Antibody Fv variants against an XRE family transcriptional regulator

Target, a DNA-binding XRE family transcriptional regulator from Eubacteriales (possibly a single domain of it): MKDIQITLAAARVNAGLTQSQVADRLHVGKQTIVNWEKGKTEPQIKQARALSEIYNMPLDFIFLPSESD

Starting Fv, numbered sequentially along each chain: VH: EVQLVESGAEVKKPGASVKVSCKASGYTFTDIQMHWVRQAPGQRLEWMGWIYPRSGNTKYSQKFQDRVTITRDTSASTAYMELSSLRSEDTAIYYCARLGFDYDRRRNAVRFTSLEYWGQGTLVTVSS VL: QSALTQPASVSGSPGQSITISCTGTSSDIGGNNYVSWFQQHPGKAPKLMLYDVSKRPSGVSSRFSGSKSGNTASLTISGLQAEDEADYYCSSLGDDLEWVFGGGTKLTVL

Predicted complex (target, then binder):
């Protein structure tokens, strides 16, 4: 269980937050959240930690998108 | 194995309230969003709302937001749906349903599916 | 809250293929890939057959397939069997995290 990660989109939907709500909390545009979830860009380490707090999920459980998509 | 067990059938009079429970087992209750969906006899499924048990955050359907309250007791691994000011048209089967997840081997990550696990349903009858 | 539009009924013979449509708008079906399909036999809870338009949960037969074009999603059942006779509901998850169901389609296997 600890070795299996959850996608950013799954973590967000499960926590019950819209992309706009997350964008507002992080002071970024909605498209930034969209691009992270599609794997077009990656959050910085500070942003990833903030996502962990917002989603109430340990950072180690969150899959950060990569080109191996 | 994931199981969702709902409370027993209820008979209510118009104007009363009903509170249906959904006890979850086979997973960590606080980790996963729980939903309530109802179905009147011969009618479509109607989504009522969800709760994220860890935070207690909820979202309600616009149709029900004035009358529905969804809560949970994390120590009992149980979600609740309370519907107030009952009318005869509220006669329905009330389901709890849990969000599902599916493993994607190519990404080595878990994605969400839909409302994958369902309780057995609770019949609520509102008779005047 | 808008509803998704499905035909009231469809029918087919054993061994044939049938398709059930689900029409919404650009704000649900057309703009969102979180379309699901549920099968419901009388007296039973719904069973998830497809999610994210075309993906099958573990244990669901490959006879069930899904697609989307514009504002319309489709469920196709190939090799129709008597046990497929049931009600079928589509569902969409919107950007606001509100879930919407279609009106349901009764499938009869003749």
């Amino acid at each position: 269980m600890k070795d299996i990660q959850i996608t950013l989109a799954a973590a967000r939907v499960n926590a019950g937050l819209t992309q706009s709500q997350v964008a507002d909390r992080l002071h970024v545009g909605k498209q930034t959240i969209v691009n992270w979830e599609k794997g077009k860009t990656e959050p910085q380490i500070k942003q990833a930690r903030a996502l962990s707090e917002i989603y109430n999920m340990p950072l180690d459980f969150i899959f950060l998108p990569s080109e191996s998509d | 194995e994931v199981q969702l067990v709902e409370s027993g059938a209820e008979v209510k009079k118009p104007g009363a309230s009903v509170k249906v429970s959904c006890k979850a087992s086979g997973y960590t209750f606080t980790d996963i969003q729980m939903h309530w969906v109802r179905q009147a006899p011969g009618q479509r499924l109607e989504w009522m709302g969800w709760i994220y048990p860890r935070s207690g955050n909820t979202k309600y359907s616009q149709k029900f937001q004035d009358r529905v309250t969804i809560t949970r007791d994390t120590s009992a691994s149980t979600a609740y749906m309370e519907l107030s000011s009952l009318r005869s048209e509220d006669t329905a089967i009330y389901y709890c349903a849990r969000l599902g997840f599916d493993y994607d081997r190519r990404r080595n990550a878990v994605r969400f599916t839909s409302l994958e696990y369902w309780g057995q349903g609770t019949l609520v009858t509102v008779s005047s | 809250q808008s509803a998704l539009t499905q035909p009231a009924s469809v029918s087919g013979s054993p061994g044939q293929s049938i398709t059930i449509s689900c029409t919404g708008t650009s704000s649900d079906i057309g703009g969102n890939n979180y379309v699901s399909w549920f099968q419901q036999h009388p007296g039973k809870a719904p069973k998830l057959m497809l999610y994210d338009v075309s993906k099958r949960p573990s244990g669901v037969s490959s006879r069930f397939s899904g697609s989307k074009s514009g504002n319309t999603a489709s469920l196709t059942i190939s090799g129709l069997q008597a046990e497929d006779e049931a009600d079928y509901y589509c569902s969409s998850l919107g950007d606001d995290l509100e879930w919407v169901f279609g009106g349901g389609t009764k499938l009869t296997v003749l």

All structures and binding effects described here were inferred by computation, not observed in experiments.

1. The first variant carried VH F101A. In the starting Fv, this CDR-H3 phenylalanine lay against target I6, in a loop near the N-terminus, and against A10 and N14 on the helix that follows. Predicted binding to the target under F101A was severely impaired. The variant could not be placed on the target with confidence, so its contacts were unknown. A methyl group cannot span the surface that a phenyl ring covers, and the ring was probably a main anchor of the complex. The parent sequence was left unchanged.

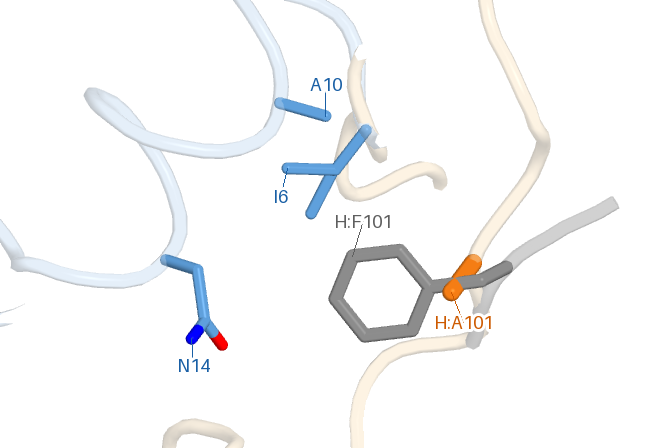
VH F101A laid onto the earlier design's pose beside target I6, A10 and N14, with the old side chain in gray, the new one in orange and target residues in blue. Dashes in these pictures mark polar contacts in a single prediction; the text goes by what most predictions agree on, which may be fewer bonds.

2. Here VH Y103F was examined, removing the hydroxyl from a CDR-H3 tyrosine that rested on target I4. Modelled binding was essentially unaffected by it. F103 met I4 just as the tyrosine had, which suggested that the ring supplied this nonpolar contact and the hydroxyl added little. The parent sequence kept Y103.

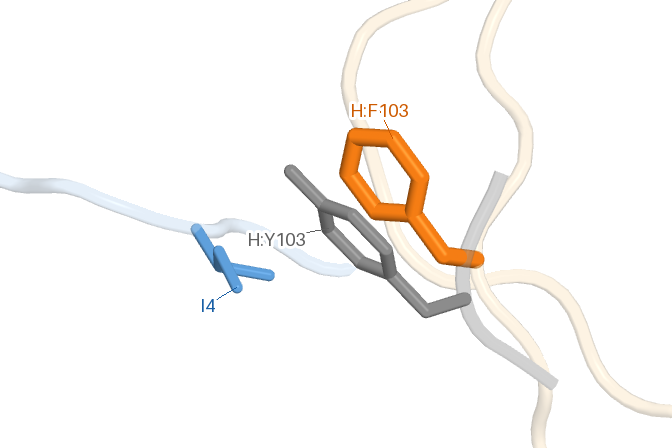
VH Y103F next to target I4.

3. VH D31E lengthened an acidic side chain in CDR-H1, where D31 had used its backbone to hydrogen-bond with target N14. As a result of the swap, predicted affinity was neither appreciably gained nor lost. E31 made the same bond, and VH F112 picked up a contact with target A9. A bond made by the main chain need not depend on side-chain length, which probably explained the tolerance. The swap was not carried forward.

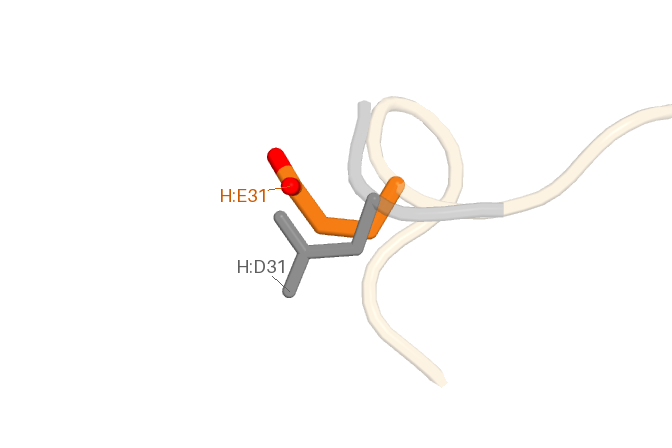
VH D31E, with no target residue near enough to be drawn.

4. This variant combined VH Q33L, VH V110R and VL L97Q. Q33, in CDR-H1, had hydrogen-bonded to the backbone of target V13, and had both touched target N14 and bonded to it through its own backbone. V110, in CDR-H3, had rested on target I4 and formed backbone-to-backbone hydrogen bonds with Q5 and T7. L97, in CDR-L3, had covered the target loop of G16, L17 and T18. The computed binding outlook for the combination was negative. L33 stayed on N14 but, lacking a polar side chain, gave up the bond to V13. R110 kept the backbone pairing, touched I6 and hydrogen-bonded to the I4 backbone. Q97 no longer reached G16, while VL L93 came against target V13. The lost hydrogen bond, the charge beside two isoleucines and the thinner loop contact were all plausible costs, but they could not be separated. None of the swaps was kept.

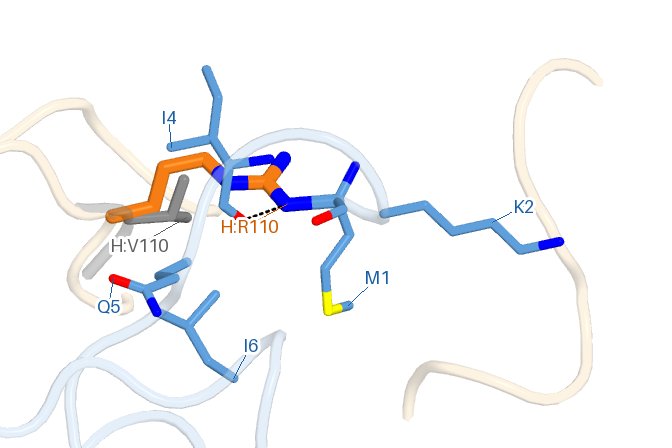
VH V110R among target M1, K2, I4, Q5 and I6.

5. VH A109G removed the methyl group that had touched target F63 from CDR-H3. Binding under A109G was predicted to be impaired. G109 only grazed target Q5 and T7, and VH F101 lost its contact with target A10. Glycine offered no side chain to F63, and its flexibility may also have loosened the loop just ahead of the backbone pairing at V110. The parent sequence retained A109.

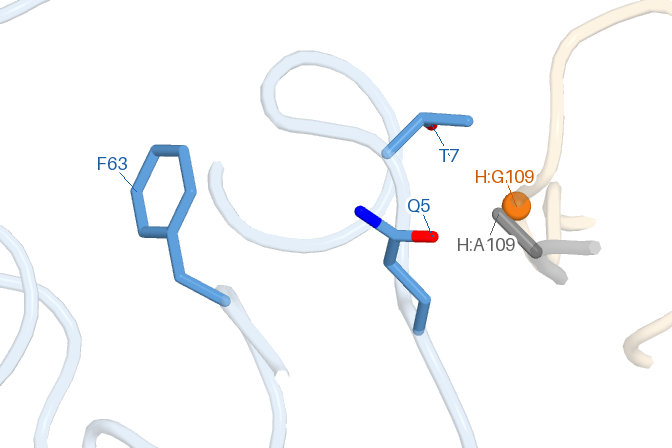
VH A109G with target Q5, T7 and F63.

6. Here VH Q33L, V110W and R111S were examined together. Q33 had engaged target V13 and N14, V110 had touched I4 while pairing with the backbone of Q5 and T7, and R111 had only brushed T7 and A10. Predicted binding was diminished by the combination. L33 again lost the bond to V13, though it now reached target G16. W110 reproduced the valine's contacts without adding any, S111 remained marginal, and VH L99 slipped off target N14. Q33L was common to this variant and variant 4, making it a suspect, but it was never tested alone. All three swaps were dropped.

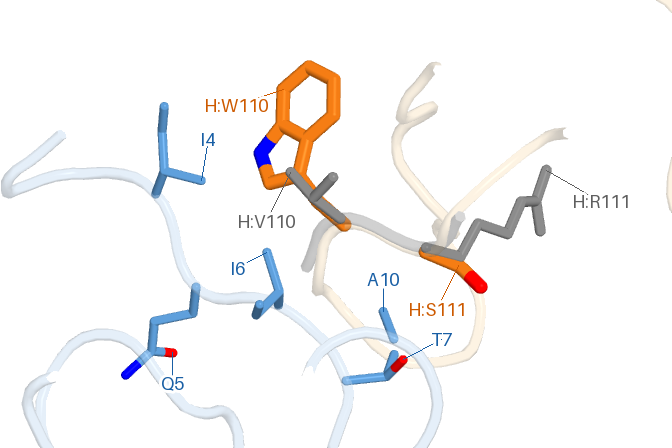
VH V110W and R111S beside target I4, Q5, I6, T7 and A10.

7. VH T113A shortened a CDR-H3 residue that had no persistent contact with the target. As a result of T113A, affinity was gained in the prediction. A113 made no lasting contact either, but the interface shifted elsewhere. VH N108 formed a backbone-to-backbone hydrogen bond with target Q5, and VH A109 also came against Q5. Meanwhile VH Y52 left target A15 and VH V110 left I4. The effect was presumably indirect: removing a β-branched side chain may have let CDR-H3 settle differently along the target's N-terminal loop. This variant became the parent sequence.

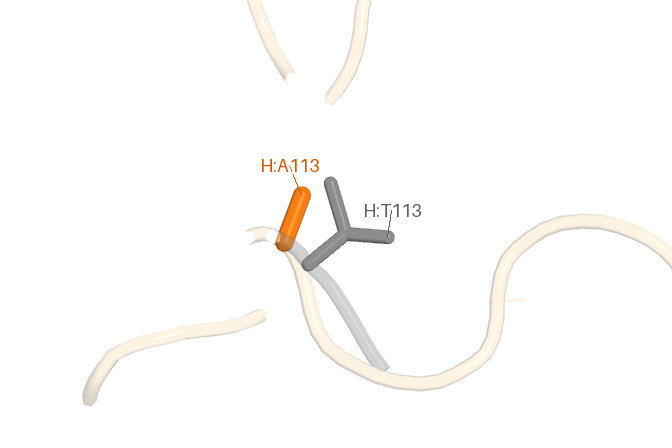
VH T113A, with no target residue within drawing range.

8. VH I32L moved the branch point of a CDR-H1 side chain that had made only glancing contact with target N14. The predicted binding outlook for I32L was unfavorable. L32 was just as peripheral to N14, so the contacts did not explain the result. One possibility was that isoleucine better supported the neighboring VH D31 and Q33, both of which bonded to the target. I32 stayed in the parent sequence.

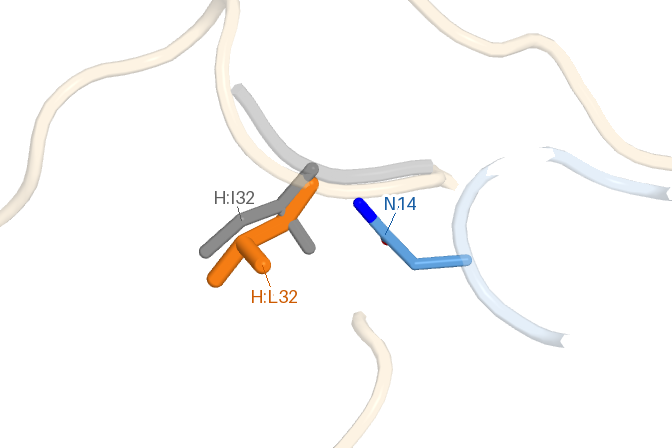
VH I32L near target N14.

9. VH A109E placed an acidic side chain where alanine now touched target Q5 and F63. Modelled binding under this swap was impaired. E109 lay against T7 instead, VH R107 lost its own contact with F63, and the backbone bond between VH N108 and Q5 disappeared. VH R54 regained a hydrogen bond to the backbone of target N56, and VH V110 returned to I4, but these evidently did not compensate. Glycine and glutamate had both given up F63, suggesting that this site favored a nonpolar side chain able to meet the ring. The swap was discarded.

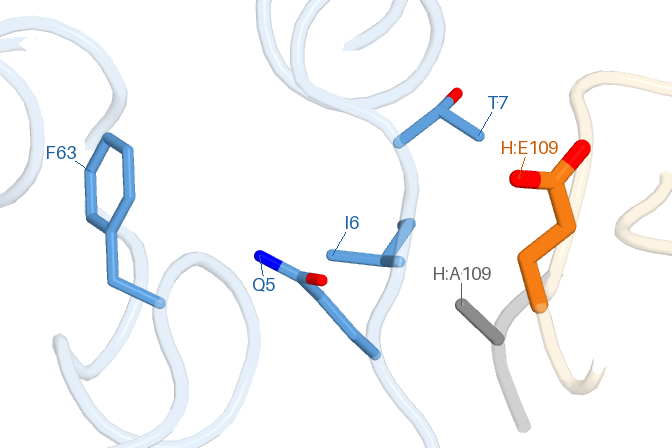
VH A109E with target Q5, I6, T7 and F63.

10. Here VH R54N, A109V and V110L were examined as a set. In the parent sequence, R54 in CDR-H2 only skimmed target N56, A109 touched Q5 and F63, and V110 leaned on I6 while pairing with the backbone of Q5 and T7. Computed binding was enhanced by the set. N54 hydrogen-bonded to N56. V109 kept Q5 and F63 and added I6 and T7, while L110 reached both I4 and I6 with the backbone pairing intact. Modestly larger aliphatic side chains probably fitted this largely nonpolar patch more fully, although no swap could be credited individually. All three joined T113A in the new parent sequence.

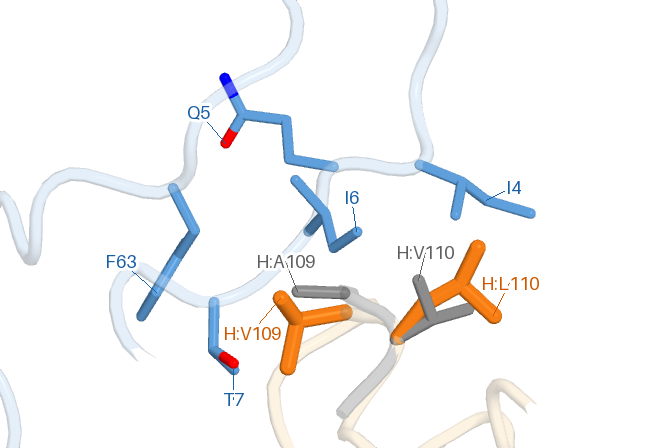
VH V110L and A109V beside target I4, Q5, I6, T7 and F63.

11. VH L99V shortened a CDR-H3 leucine that had pressed against target N14. As a result, predicted affinity fell sharply. V99 scarcely reached N14, and a regained contact between VH Y52 and target A15 did not make up for it. N14 was surrounded by VH D31, Q33, L99 and F101, and the shorter side chain probably left a gap in that enclosure. Branching closer to the backbone may also have disturbed the base of CDR-H3. The parent sequence kept L99.

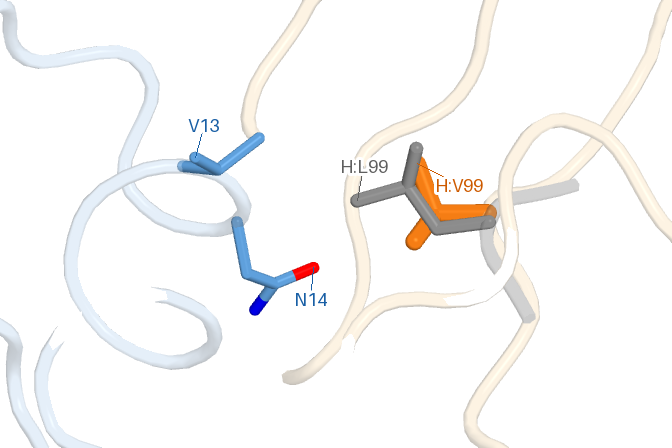
VH L99V with target V13 and N14.

12. VH F101L put an aliphatic side chain in place of the ring that spanned target I6, A10 and N14. The modelled binding outlook for F101L was negative. L101 held on to I6 but lost both helix residues, while VL L93 gained a contact with target V13. Together with the alanine in variant 1, this suggested that nonpolar character was not enough, and that the position needed the reach of the ring to bridge loop and helix. F101 was retained.

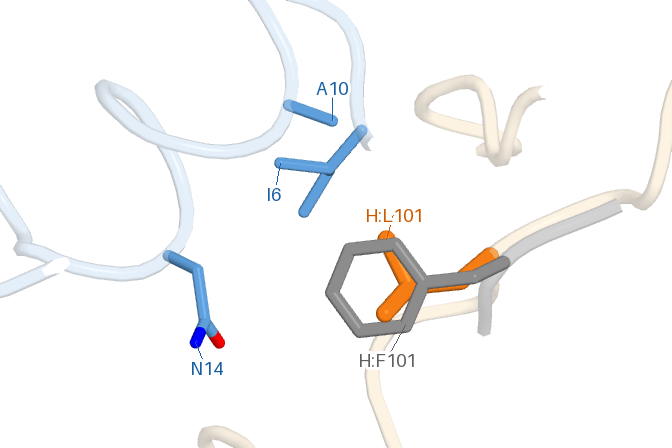
VH F101L with target I6, A10 and N14.

13. VH F112I replaced another CDR-H3 phenylalanine, which had lain across A10 and V13 on the target helix. Binding under F112I was expected to be impaired. I112 still touched both residues, and VH Y52 regained target A15, so no lost contact accounted for the decline. A broad, flat ring may have covered these small nonpolar side chains better than a branched chain could. The parent sequence was unchanged.

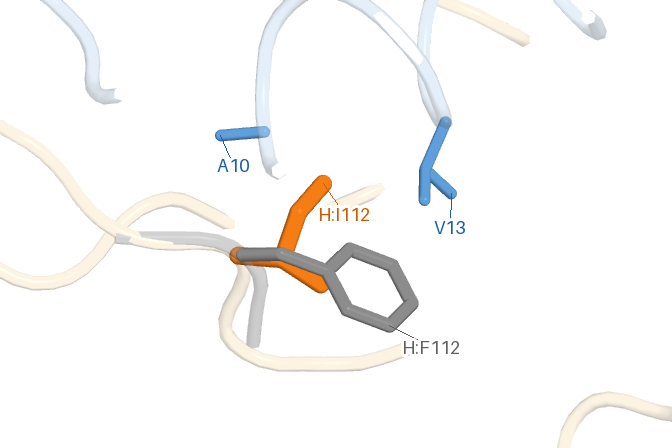
VH F112I against target A10 and V13.

14. Here VH R111V was examined, replacing a long, charged CDR-H3 side chain that had made only slight contact with target T7 and A10. Predicted binding was enhanced by it. V111 sat firmly against T7, although VH N108 lost a hydrogen bond that it had been making to the backbone of target D3. Valine could offer a compact nonpolar surface to the threonine, which the serine in variant 6 could not. Its preference for an extended backbone may also have steadied the pairing at neighboring L110. The swap was carried into the parent sequence.

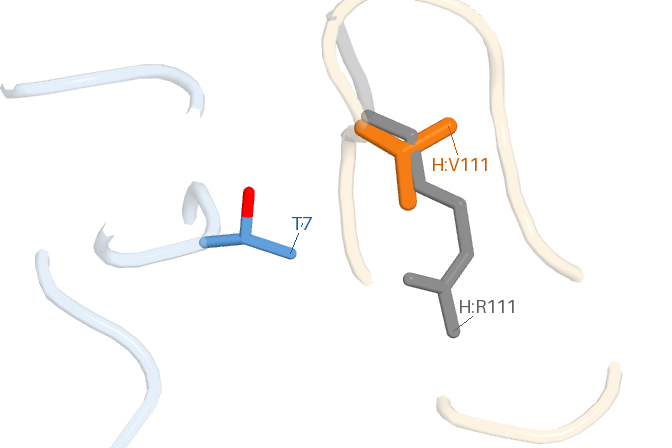
VH R111V against target T7.

15. VH F112V placed a small branched side chain where the phenyl ring covered target A10 and V13. As a result of F112V, affinity was lost in the model. V112 still touched both residues, but the salt bridge between VL D95 and target K30 disappeared. Meanwhile VH Y52 contacted target A15 and bonded to the backbone of Y55, and VH N54 came against N56. These shifts hinted that the Fv had tilted toward CDR-H2. As with isoleucine, reaching the same residues seemed no substitute for the ring's bulk and shape. The swap was not kept.

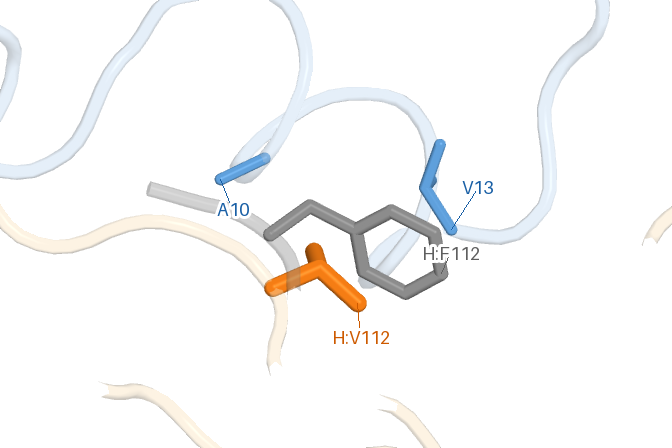
VH F112V against target A10 and V13.

The best design overall was variant 14, which carried VH R54N, A109V, V110L, R111V and T113A. It was predicted to bind far better than the starting Fv, and its interface was modelled with confidence.

Final sequence: VH: EVQLVESGAEVKKPGASVKVSCKASGYTFTDIQMHWVRQAPGQRLEWMGWIYPNSGNTKYSQKFQDRVTITRDTSASTAYMELSSLRSEDTAIYYCARLGFDYDRRRNVLVFASLEYWGQGTLVTVSS VL: QSALTQPASVSGSPGQSITISCTGTSSDIGGNNYVSWFQQHPGKAPKLMLYDVSKRPSGVSSRFSGSKSGNTASLTISGLQAEDEADYYCSSLGDDLEWVFGGGTKLTVL

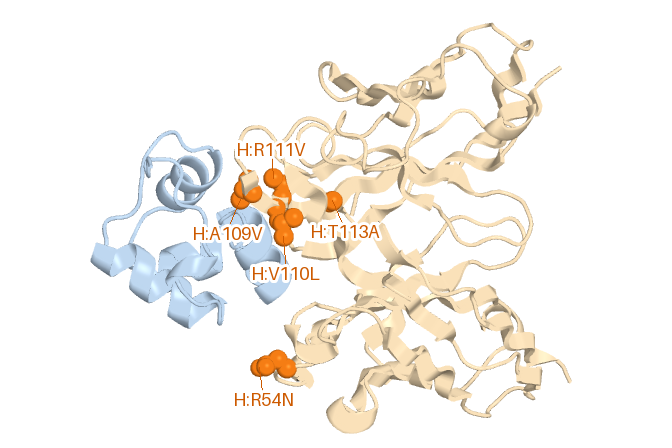
The whole final complex, with the target in pale blue, the Fv in pale orange and the side chains that differ from the start as orange spheres.

Against this target, the predictions favored a CDR-H3 that paired with the backbone of target Q5 and T7 and covered the surrounding surface with aliphatic side chains. VH V109 met target Q5, I6, T7 and F63, L110 met I4 and I6, and V111 met T7. Alanine was preferred to threonine at VH 113, apparently through an indirect effect. At VH 103, either tyrosine or phenylalanine served against target I4.

On the target helix, the predictions favored phenylalanine at VH 101 and 112, and leucine at VH 99 against N14. VH Q33 added hydrogen bonds to target V13 and N14, while the backbone bond from VH 31 tolerated either acidic residue. VH W50 and VL L97 covered the loop beginning at target G16, VH R107 touched F63, and VL D95 paired with K30. The bond from VH N54 to target N56 did not persist in the final model, so its value remained uncertain.

The predictions argued against shrinking VH 99, 101 or 112, against glycine or glutamate at VH 109, and against leucine at VH 32. VH Q33L, V110R, V110W and R111S and VL L97Q appeared only in combinations predicted to bind less well, so they warranted caution, though their individual effects were unresolved.